Q: The target is CRISPR-associated endoribonuclease Cas2.

Target sequence: MRVIVFFDLPVITPENRHNYSVFRKYLIKSGFIMQQKSVYSKLVLNLTNRDSIVKSIEKNKPPEGLVEVLTVTEKQYAKMEIIIGESKTEYLNTDERLVVL

Starting minibinder: GVLAARDLSNGYRVEVRKERNGYDFIIYRPSGRVFLRIIVPNQTLREVVRQGQLAEFKQIFREVLEDNLGDDFDFDELMDLFERLLEAFEASQ

Folding the sequences together gives this model.
């Protein structure tokens, strides 16, 4: 299963920008990869680890803003389509399938 | 660079490649065009090893193959190549 974190944090004040940086660094150190700006994902192999990661996010939440967590199956995550833009890898054509684990 | 490659019994070809930030597991059509690319980031592998969940990760990888490939693929053959990816990762740590 995959845990996906979405966040929308204020960035107006120096304190806001600090809190943004701290939360993003926490996600990276916790094994999340950047899916796109403000969207991070992590492979989680069982429900116990999923619950542990969610509890960790709650303990490390920023003081304000919105943070959302969605858990999906690996099958659902693997069906993610790139409508526009590029990944860090080669662009797909119509005959190529791409899965990022 | 290419770590392992194999011509499959069904006419497809598989490559395992080391990339800067992870590994690519690539299945090519007989024409030479990419059919399936699976990216395994270094960060994912480090986390799987750190949590002692390599067996569960192998099962997930097999399920990804089964979900994306038809019955004319030998999944045990493909998993042998995935083992080579895992060996290369462990050697690089």
């Amino acid at each position: 299963m995959r845990v996906i974190v979405f966040f929308d944090l204020p960035v107006i004040t120096p304190e806001n920008r600090h809190n943004y940086s701290v939360f993003r660094k926490y996600l990276i150190k916790s094994g999340f990869i950047m899916q796109q700006k403000s969207v991070y994902s992590k492979l989680v192999l069982n429900l116990t680890n999923r619950d542990s990661i969610v509890k960790s996010i709650e303990k490390n939440k920023p003081p304000e803003g919105l943070v959302e967590v969605l858990t999906v199956t690996e099958k659902q995550y693997a069906k993610m389509e790139i409508i526009i833009g590029e990944s860090k890898t080669e662009y797909l054509n119509t005959d190529e399938r791409l899965v990022v684990l | 660079g290419v770590l392992a490659a194999r011509d499959l019994s069904n006419g497809y070809r598989v490559e395992v490649r080391k990339e800067r930030n992870g590994y690519d597991f690539i299945i090519y059509r007989p024409s030479g065009r990419v059919f399936l690319r699976i990216i395994v980031p270094n960060q994912t592998l480090r986390e799987v090893v750190r949590q002692g969940q390599l067996a569960e990760f192998k099962q997930i990888f097999r399920e990804v193959l089964e979900d994306n490939l038809g019955d004319d693929f030998d999944f045990d053959e493909l998993m042998d190549l995935f083992e080579r990816l895992l060996e290369a990762f462990e050697a690089s740590q």

All structures and binding changes here are computed predictions, not measurements.

The first mutant is Arg37→Met/Gln53→Thr. Arg37, on the binder's fourth strand, forms a salt bridge with target Glu96, rests against Leu98 and pairs its backbone with Arg97 and Val99. Gln53, on the binder's second helix, touches target Leu45 and hydrogen-bonds to Asn49. Is the mutant predicted to bind more tightly or more loosely?

A: Neither; predicted affinity is about the same, so the starting design remains the incumbent, the best so far. The salt bridge and the Asn49 bond go, while backbone pairing and packing stay, suggesting that those polar side-chain contacts are dispensable.

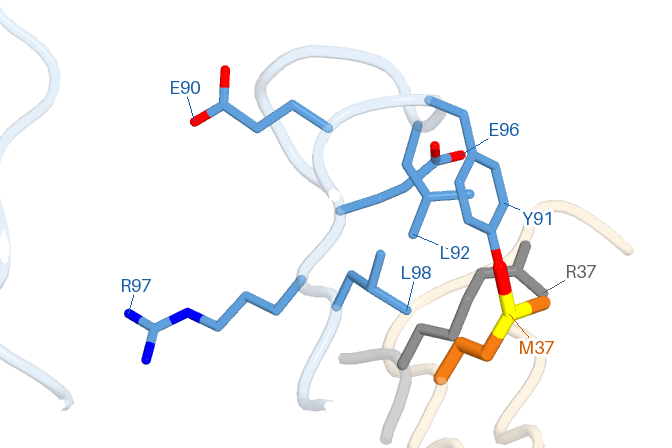
Arg37→Met near target Glu96, Arg97 and Leu98, with the old side chain gray, the new one orange and target residues blue. Here and below, any dashes link polar atoms that lie close in one sampled model; a bond that most other predictions lack is treated as absent in the text.

Q: Thr44, on the binder's first helix, sits against target Leu101 and hydrogen-bonds to its backbone. Asn68, on the second, bonds through its own backbone to target Arg97. Tell me whether Thr44→Phe/Asn68→Met affects predicted binding.

A: It seems to: predicted binding weakens. The mutant cannot be placed reliably, so its contacts are unknown. Phenylalanine may crowd Leu101, but either substitution could be responsible.

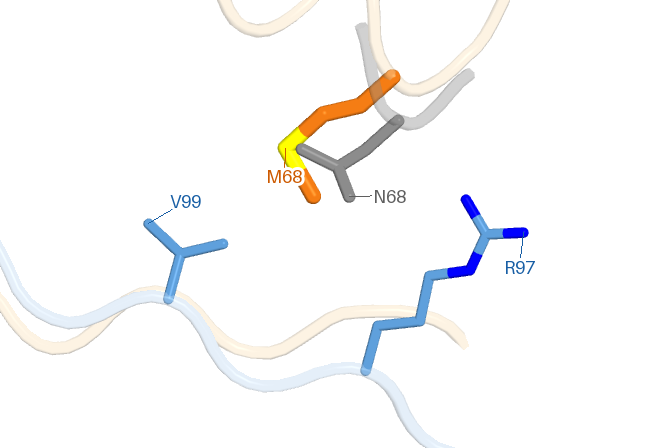
Asn68→Met beside target Arg97 and Val99, with the mutant overlaid on the incumbent's pose.

Q: Binder Val34 lies in a loop against target Glu96. Would Val34→Ile be expected to bind less well than the incumbent?

A: No, it is predicted to bind about as well, and is not adopted. Isoleucine also leans on Glu96, and its extra carbon apparently adds little.

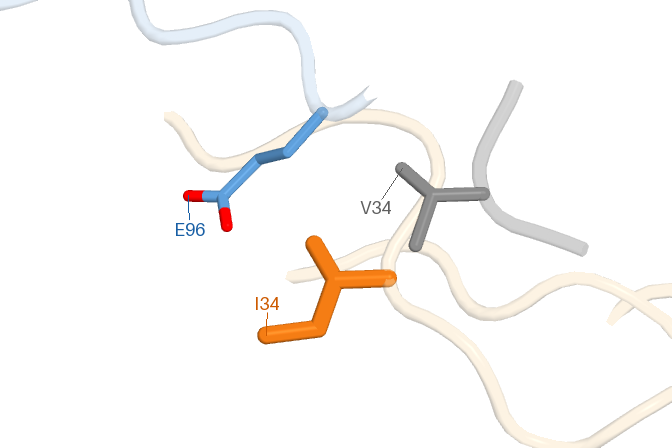
Val34→Ile beside target Glu96.

Q: Arg37→Leu/Thr44→His replaces the binder's salt-bridge partner for target Glu96 and its threonine against target Leu101. Could it boost predicted affinity?

A: No, the prediction is reduced binding, with no dependable pose. Position 37 has already accepted an uncharged methionine, and both mutants with a ring at 44 fare worse. That casts suspicion on replacing Thr44, though neither mutant isolates it.

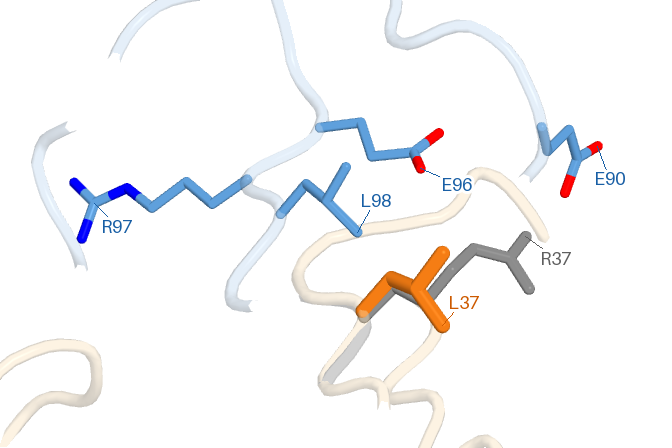
Arg37→Leu near target Glu96, Arg97 and Leu98, with the mutant overlaid on the incumbent's pose.

Q: Leu36, on the binder's fourth strand, lies against target Arg97. How does Leu36→Met look?

A: Unremarkable, with predicted binding unchanged. Methionine keeps the Arg97 contact, probably as a comparable nonpolar surface. Elsewhere, binder Gln51 loses its hydrogen bond to target Asn49 at no evident cost.

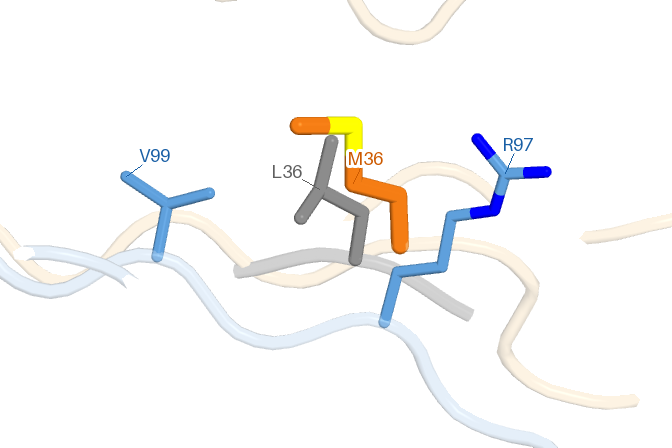
Leu36→Met beside target Arg97 and Val99.

Q: Binder Arg33 reaches from a loop to form a salt bridge with target Asp95. Does Arg33→Pro bring stronger predicted binding?

A: No; computed binding roughly matches the incumbent's. Proline makes no lasting target contact, while binder Arg37 gains one with target Tyr91. The bridge may be worth little, as is common where water competes for the charges.

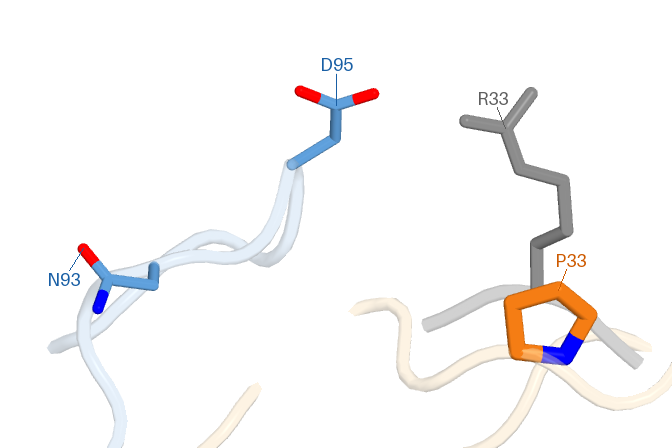
Arg33→Pro near target Asn93 and Asp95.

Q: Glu47, on the binder's first helix, pairs its charge with target Lys42. Is Glu47→Tyr modelled as a tighter or a looser binder?

A: Neither; modelled affinity stays level. Tyrosine lies against Lys42 and hydrogen-bonds to target Asn49, which may make up for the lost salt bridge.

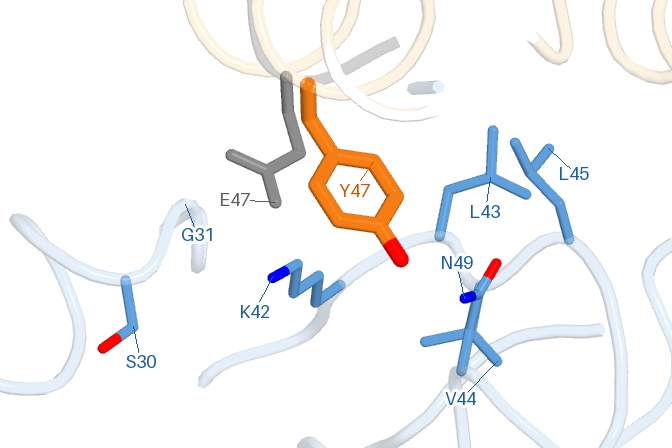
Glu47→Tyr among target residues including Lys42, Leu45 and Asn49.

Q: Binder Gln53 touches target Leu45 and bonds to Asn49. Tell me whether Gln53→Arg changes predicted binding.

A: It doesn't appear to. Arginine only grazes target Leu45 and Asn46, and the Asn49 bond is gone. Together with the earlier threonine, this suggests a permissive position.

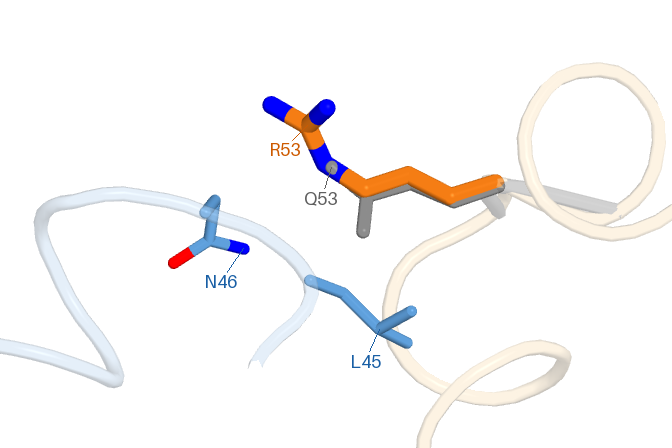
Gln53→Arg near target Leu45 and Asn46, with the old binder overlaid on the new pose.

Q: Phe57, on the binder's second helix, nestles against target Leu43 and Leu101. Would Phe57→His be expected to bind less well?

A: Yes, less well in the prediction, and no trustworthy pose emerges. Histidine keeps a ring but is much more polar, which probably suits these leucines poorly.

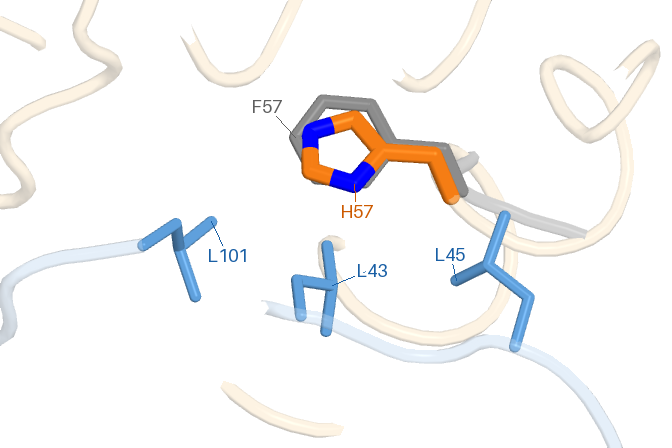
Phe57→His near target Leu43, Leu45 and Leu101, with the mutant overlaid on the incumbent's pose.

Q: Binder Ile38, on the fourth strand, and Phe61, on the second helix, both contact target Leu101. Could Ile38→Ala/Phe61→Met raise computed affinity?

A: No, computed affinity falls, and the binder's placement becomes uncertain. A shorter side chain and a lost ring plausibly loosen the nonpolar seat for Leu101, but their effects cannot be separated.

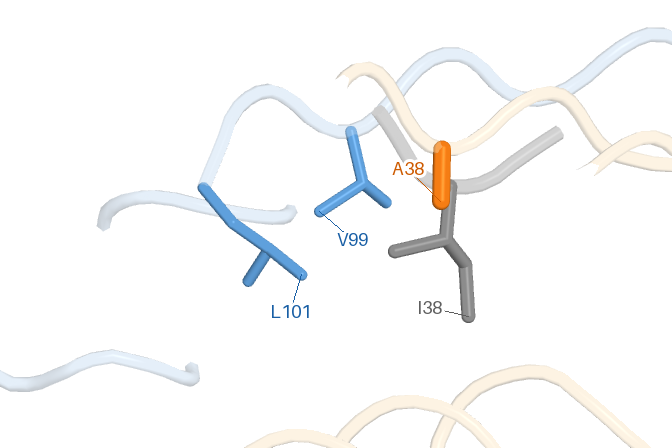
Ile38→Ala beside target Val99 and Leu101.

Q: Phe35, on the binder's fourth strand, pairs backbone to backbone with target Arg97. How does Phe35→Lys look?

A: Neutral, with predicted binding much the same. Lysine keeps that hydrogen bond, presumably because it needs no particular side chain. Binder Asn68 loses its own backbone bond to Arg97.

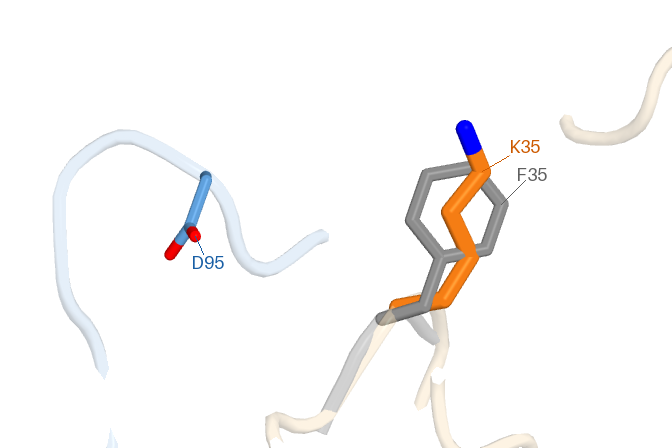
Phe35→Lys near target Asp95, with the old binder overlaid on the new pose.

Q: Farther along that strand, binder Pro41 touches Leu101, the target's last residue. Does Pro41→Arg strengthen predicted binding?

A: Yes, stronger binding is predicted, and this mutant becomes the incumbent. Arg41 forms a backbone hydrogen bond with Leu101, lies against target Ile33 and Val100, and bonds to the backbone of Gly31. Binder Gln43 also gains a bond to the backbone of target Lys29. Proline has no backbone NH to donate, so replacing it probably extends the strand pairing, while the long side chain reaches more surface.

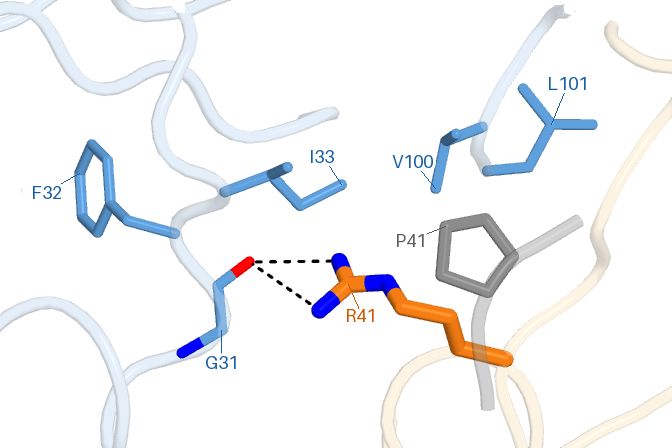
Pro41→Arg among target Gly31, Ile33, Val100 and Leu101.

Q: In this incumbent, binder loop residue Arg29 touches target Asp95 and forms a salt bridge with it, while binder Phe57 meets target Leu43, Leu45 and Leu101. Is Arg29→Gly/Phe57→Ile predicted to be tighter or looser?

A: Neither; predicted affinity is similar, and the incumbent stays. Gly29 has no stable contact, and Ile57 just brushes Leu43 and Leu45. Binder Phe35 loses its backbone bond to target Arg97, but binder Arg37 and Arg41 pick up target Leu92 and Tyr91 respectively, perhaps compensating. Given the histidine result, nonpolar character may matter more than a ring at 57.

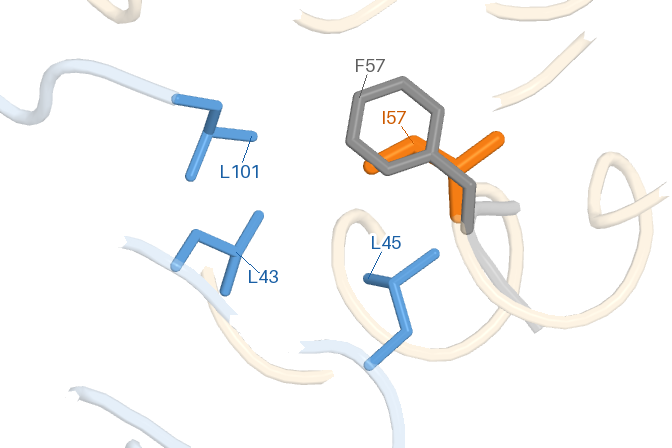
Phe57→Ile near target Leu43, Leu45 and Leu101.

Q: Binder Ile38 now rests against target Val99 and Leu101. Tell me whether Ile38→Asp affects the prediction.

A: It does: predicted binding weakens greatly, leaving no reliable pose. Aspartate would bury a charge among nonpolar side chains, and it is also a poor strand former, so it may undermine both packing and pairing.

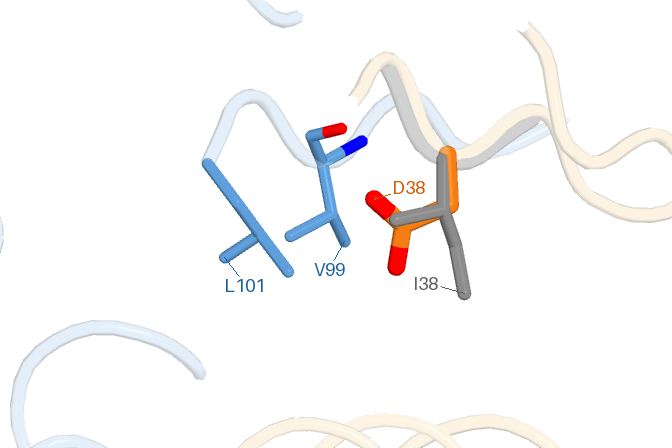
Ile38→Asp beside target Val99 and Leu101, with the mutant overlaid on the incumbent's pose.

Q: Asp67, on the binder's second helix, makes only glancing contact with target Lys75. Would Asp67→Ala be expected to bind less well?

A: No, it is predicted to bind far better, and becomes the incumbent, keeping Arg41. Ala67 settles against target Glu74. Binder Val64 also gains Glu74 while leaving target Val99, and binder Gln51 loses its bond to target Asn49. Removing a negative charge near Glu74 probably relieves repulsion, and alanine's preference for helices may help too.

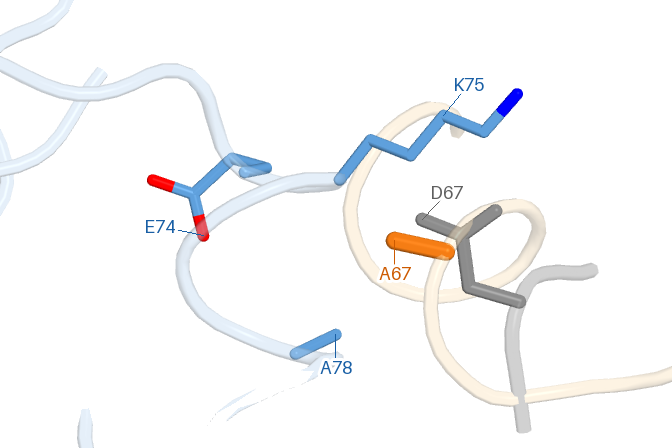
Asp67→Ala beside target Glu74, Lys75 and Ala78.

Q: Binder Val34 still touches target Glu96, and Ile60, on the binder's second helix, contacts target Leu43 and Leu45. Could Val34→Ile/Ile60→Ala boost predicted affinity?

A: Yes, predicted binding improves, and both substitutions join the incumbent. Ile34 keeps the Glu96 contact, Ala60 only skims Leu45, and binder Phe57 loses target Leu101. These contacts do not explain the gain. Val34→Ile alone is neutral in the starting design, which hints at Ile60→Ala, but the background differs and that substitution is never tested alone.

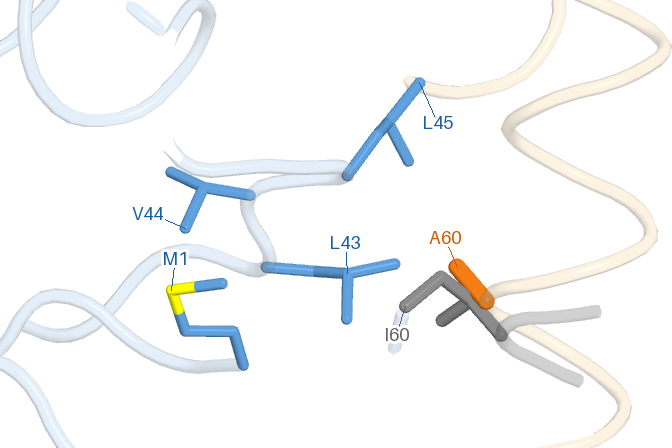
Ile60→Ala near target Leu43, Val44 and Leu45.

Q: Binder Leu36 leans on target Arg97, and Gln51, on the binder's first helix, scarcely reaches target Asn49. How does Leu36→Met/Gln51→Arg look?

A: Unremarkable, with modelled binding unchanged, so neither is kept. Met36 touches target Val99 as well as Arg97, Arg51 still scarcely reaches Asn49, and binder Arg37 regains its salt bridge with target Glu96. The added contacts apparently bring little.

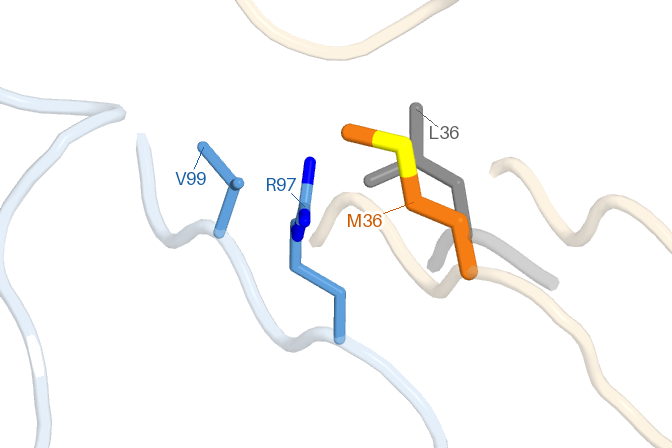
Leu36→Met next to target Arg97 and Val99.

Q: Binder Phe35 retains its backbone bond to target Arg97. Does Phe35→Tyr bring stronger computed binding?

A: No; computed binding is on a par with the incumbent's. Tyr35 keeps only a faint contact with Arg97, suggesting that this end of the strand pairing can loosen at little cost.

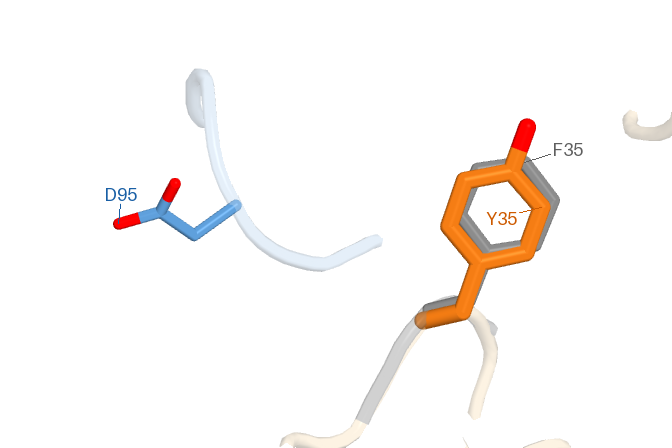
Phe35→Tyr near target Asp95.

Q: Binder Arg29 holds target Asp95 through a salt bridge and a hydrogen bond to its backbone. Is Arg29→Asn predicted to bind more tightly or more loosely?

A: Neither; predicted affinity is about equal, and the incumbent stands. Asn29 makes no persistent target contact, and binder Phe35 loses its backbone bond to target Arg97. As with glycine here and proline at 33, holding Asp95 seems optional.

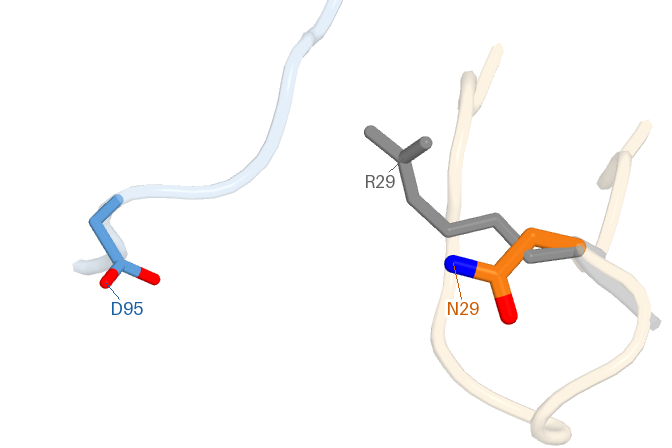
Arg29→Asn near target Asp95.

Q: Which design is best overall?

A: The one carrying Val34→Ile/Pro41→Arg/Ile60→Ala/Asp67→Ala. It is predicted to bind far better than the start, with a confidently modelled interface.

Final sequence: GVLAARDLSNGYRVEVRKERNGYDFIIYRPSGRIFLRIIVRNQTLREVVRQGQLAEFKQAFREVLEANLGDDFDFDELMDLFERLLEAFEASQ

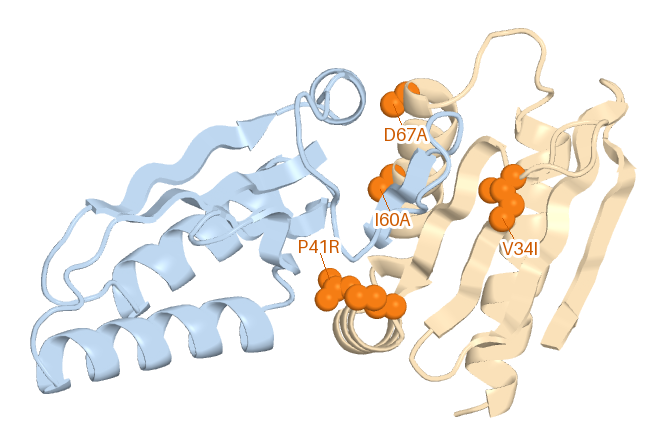
The whole final complex, with the target pale blue, the binder pale orange and side chains that differ from the start as orange spheres.

Q: What does this target want from a binder?

A: The predictions favor a strand that pairs with the target's tail, from Arg97 to Leu101, through the backbones of binder residues 37, 39 and 41. Arginine suits 41, offering a backbone NH and reach toward target Gly31 and Ile33. Nonpolar side chains surround the pairing: binder Ile39 covers target Leu98 and Val100, while binder Ile38, Phe61 and Val64 gather around target Leu101, with binder Thr44 bonding to its backbone.

On the binder's second helix, they favor a nonpolar residue at 57 facing target Leu43 and Leu45, and a small, uncharged one at 67 facing target Glu74. Alanine at 60 is favored together with isoleucine at 34. Binder positions 29, 33, 35, 36, 47, 51 and 53 tolerate the replacements tried, and no individual salt bridge appears essential.

The predictions argue against aspartate at 38 or 67, histidine at 57 and proline at 41. Less certainly, since the evidence comes from paired substitutions, they also disfavor a bulky ring at 44 and trimming the side chains at 38 and 61.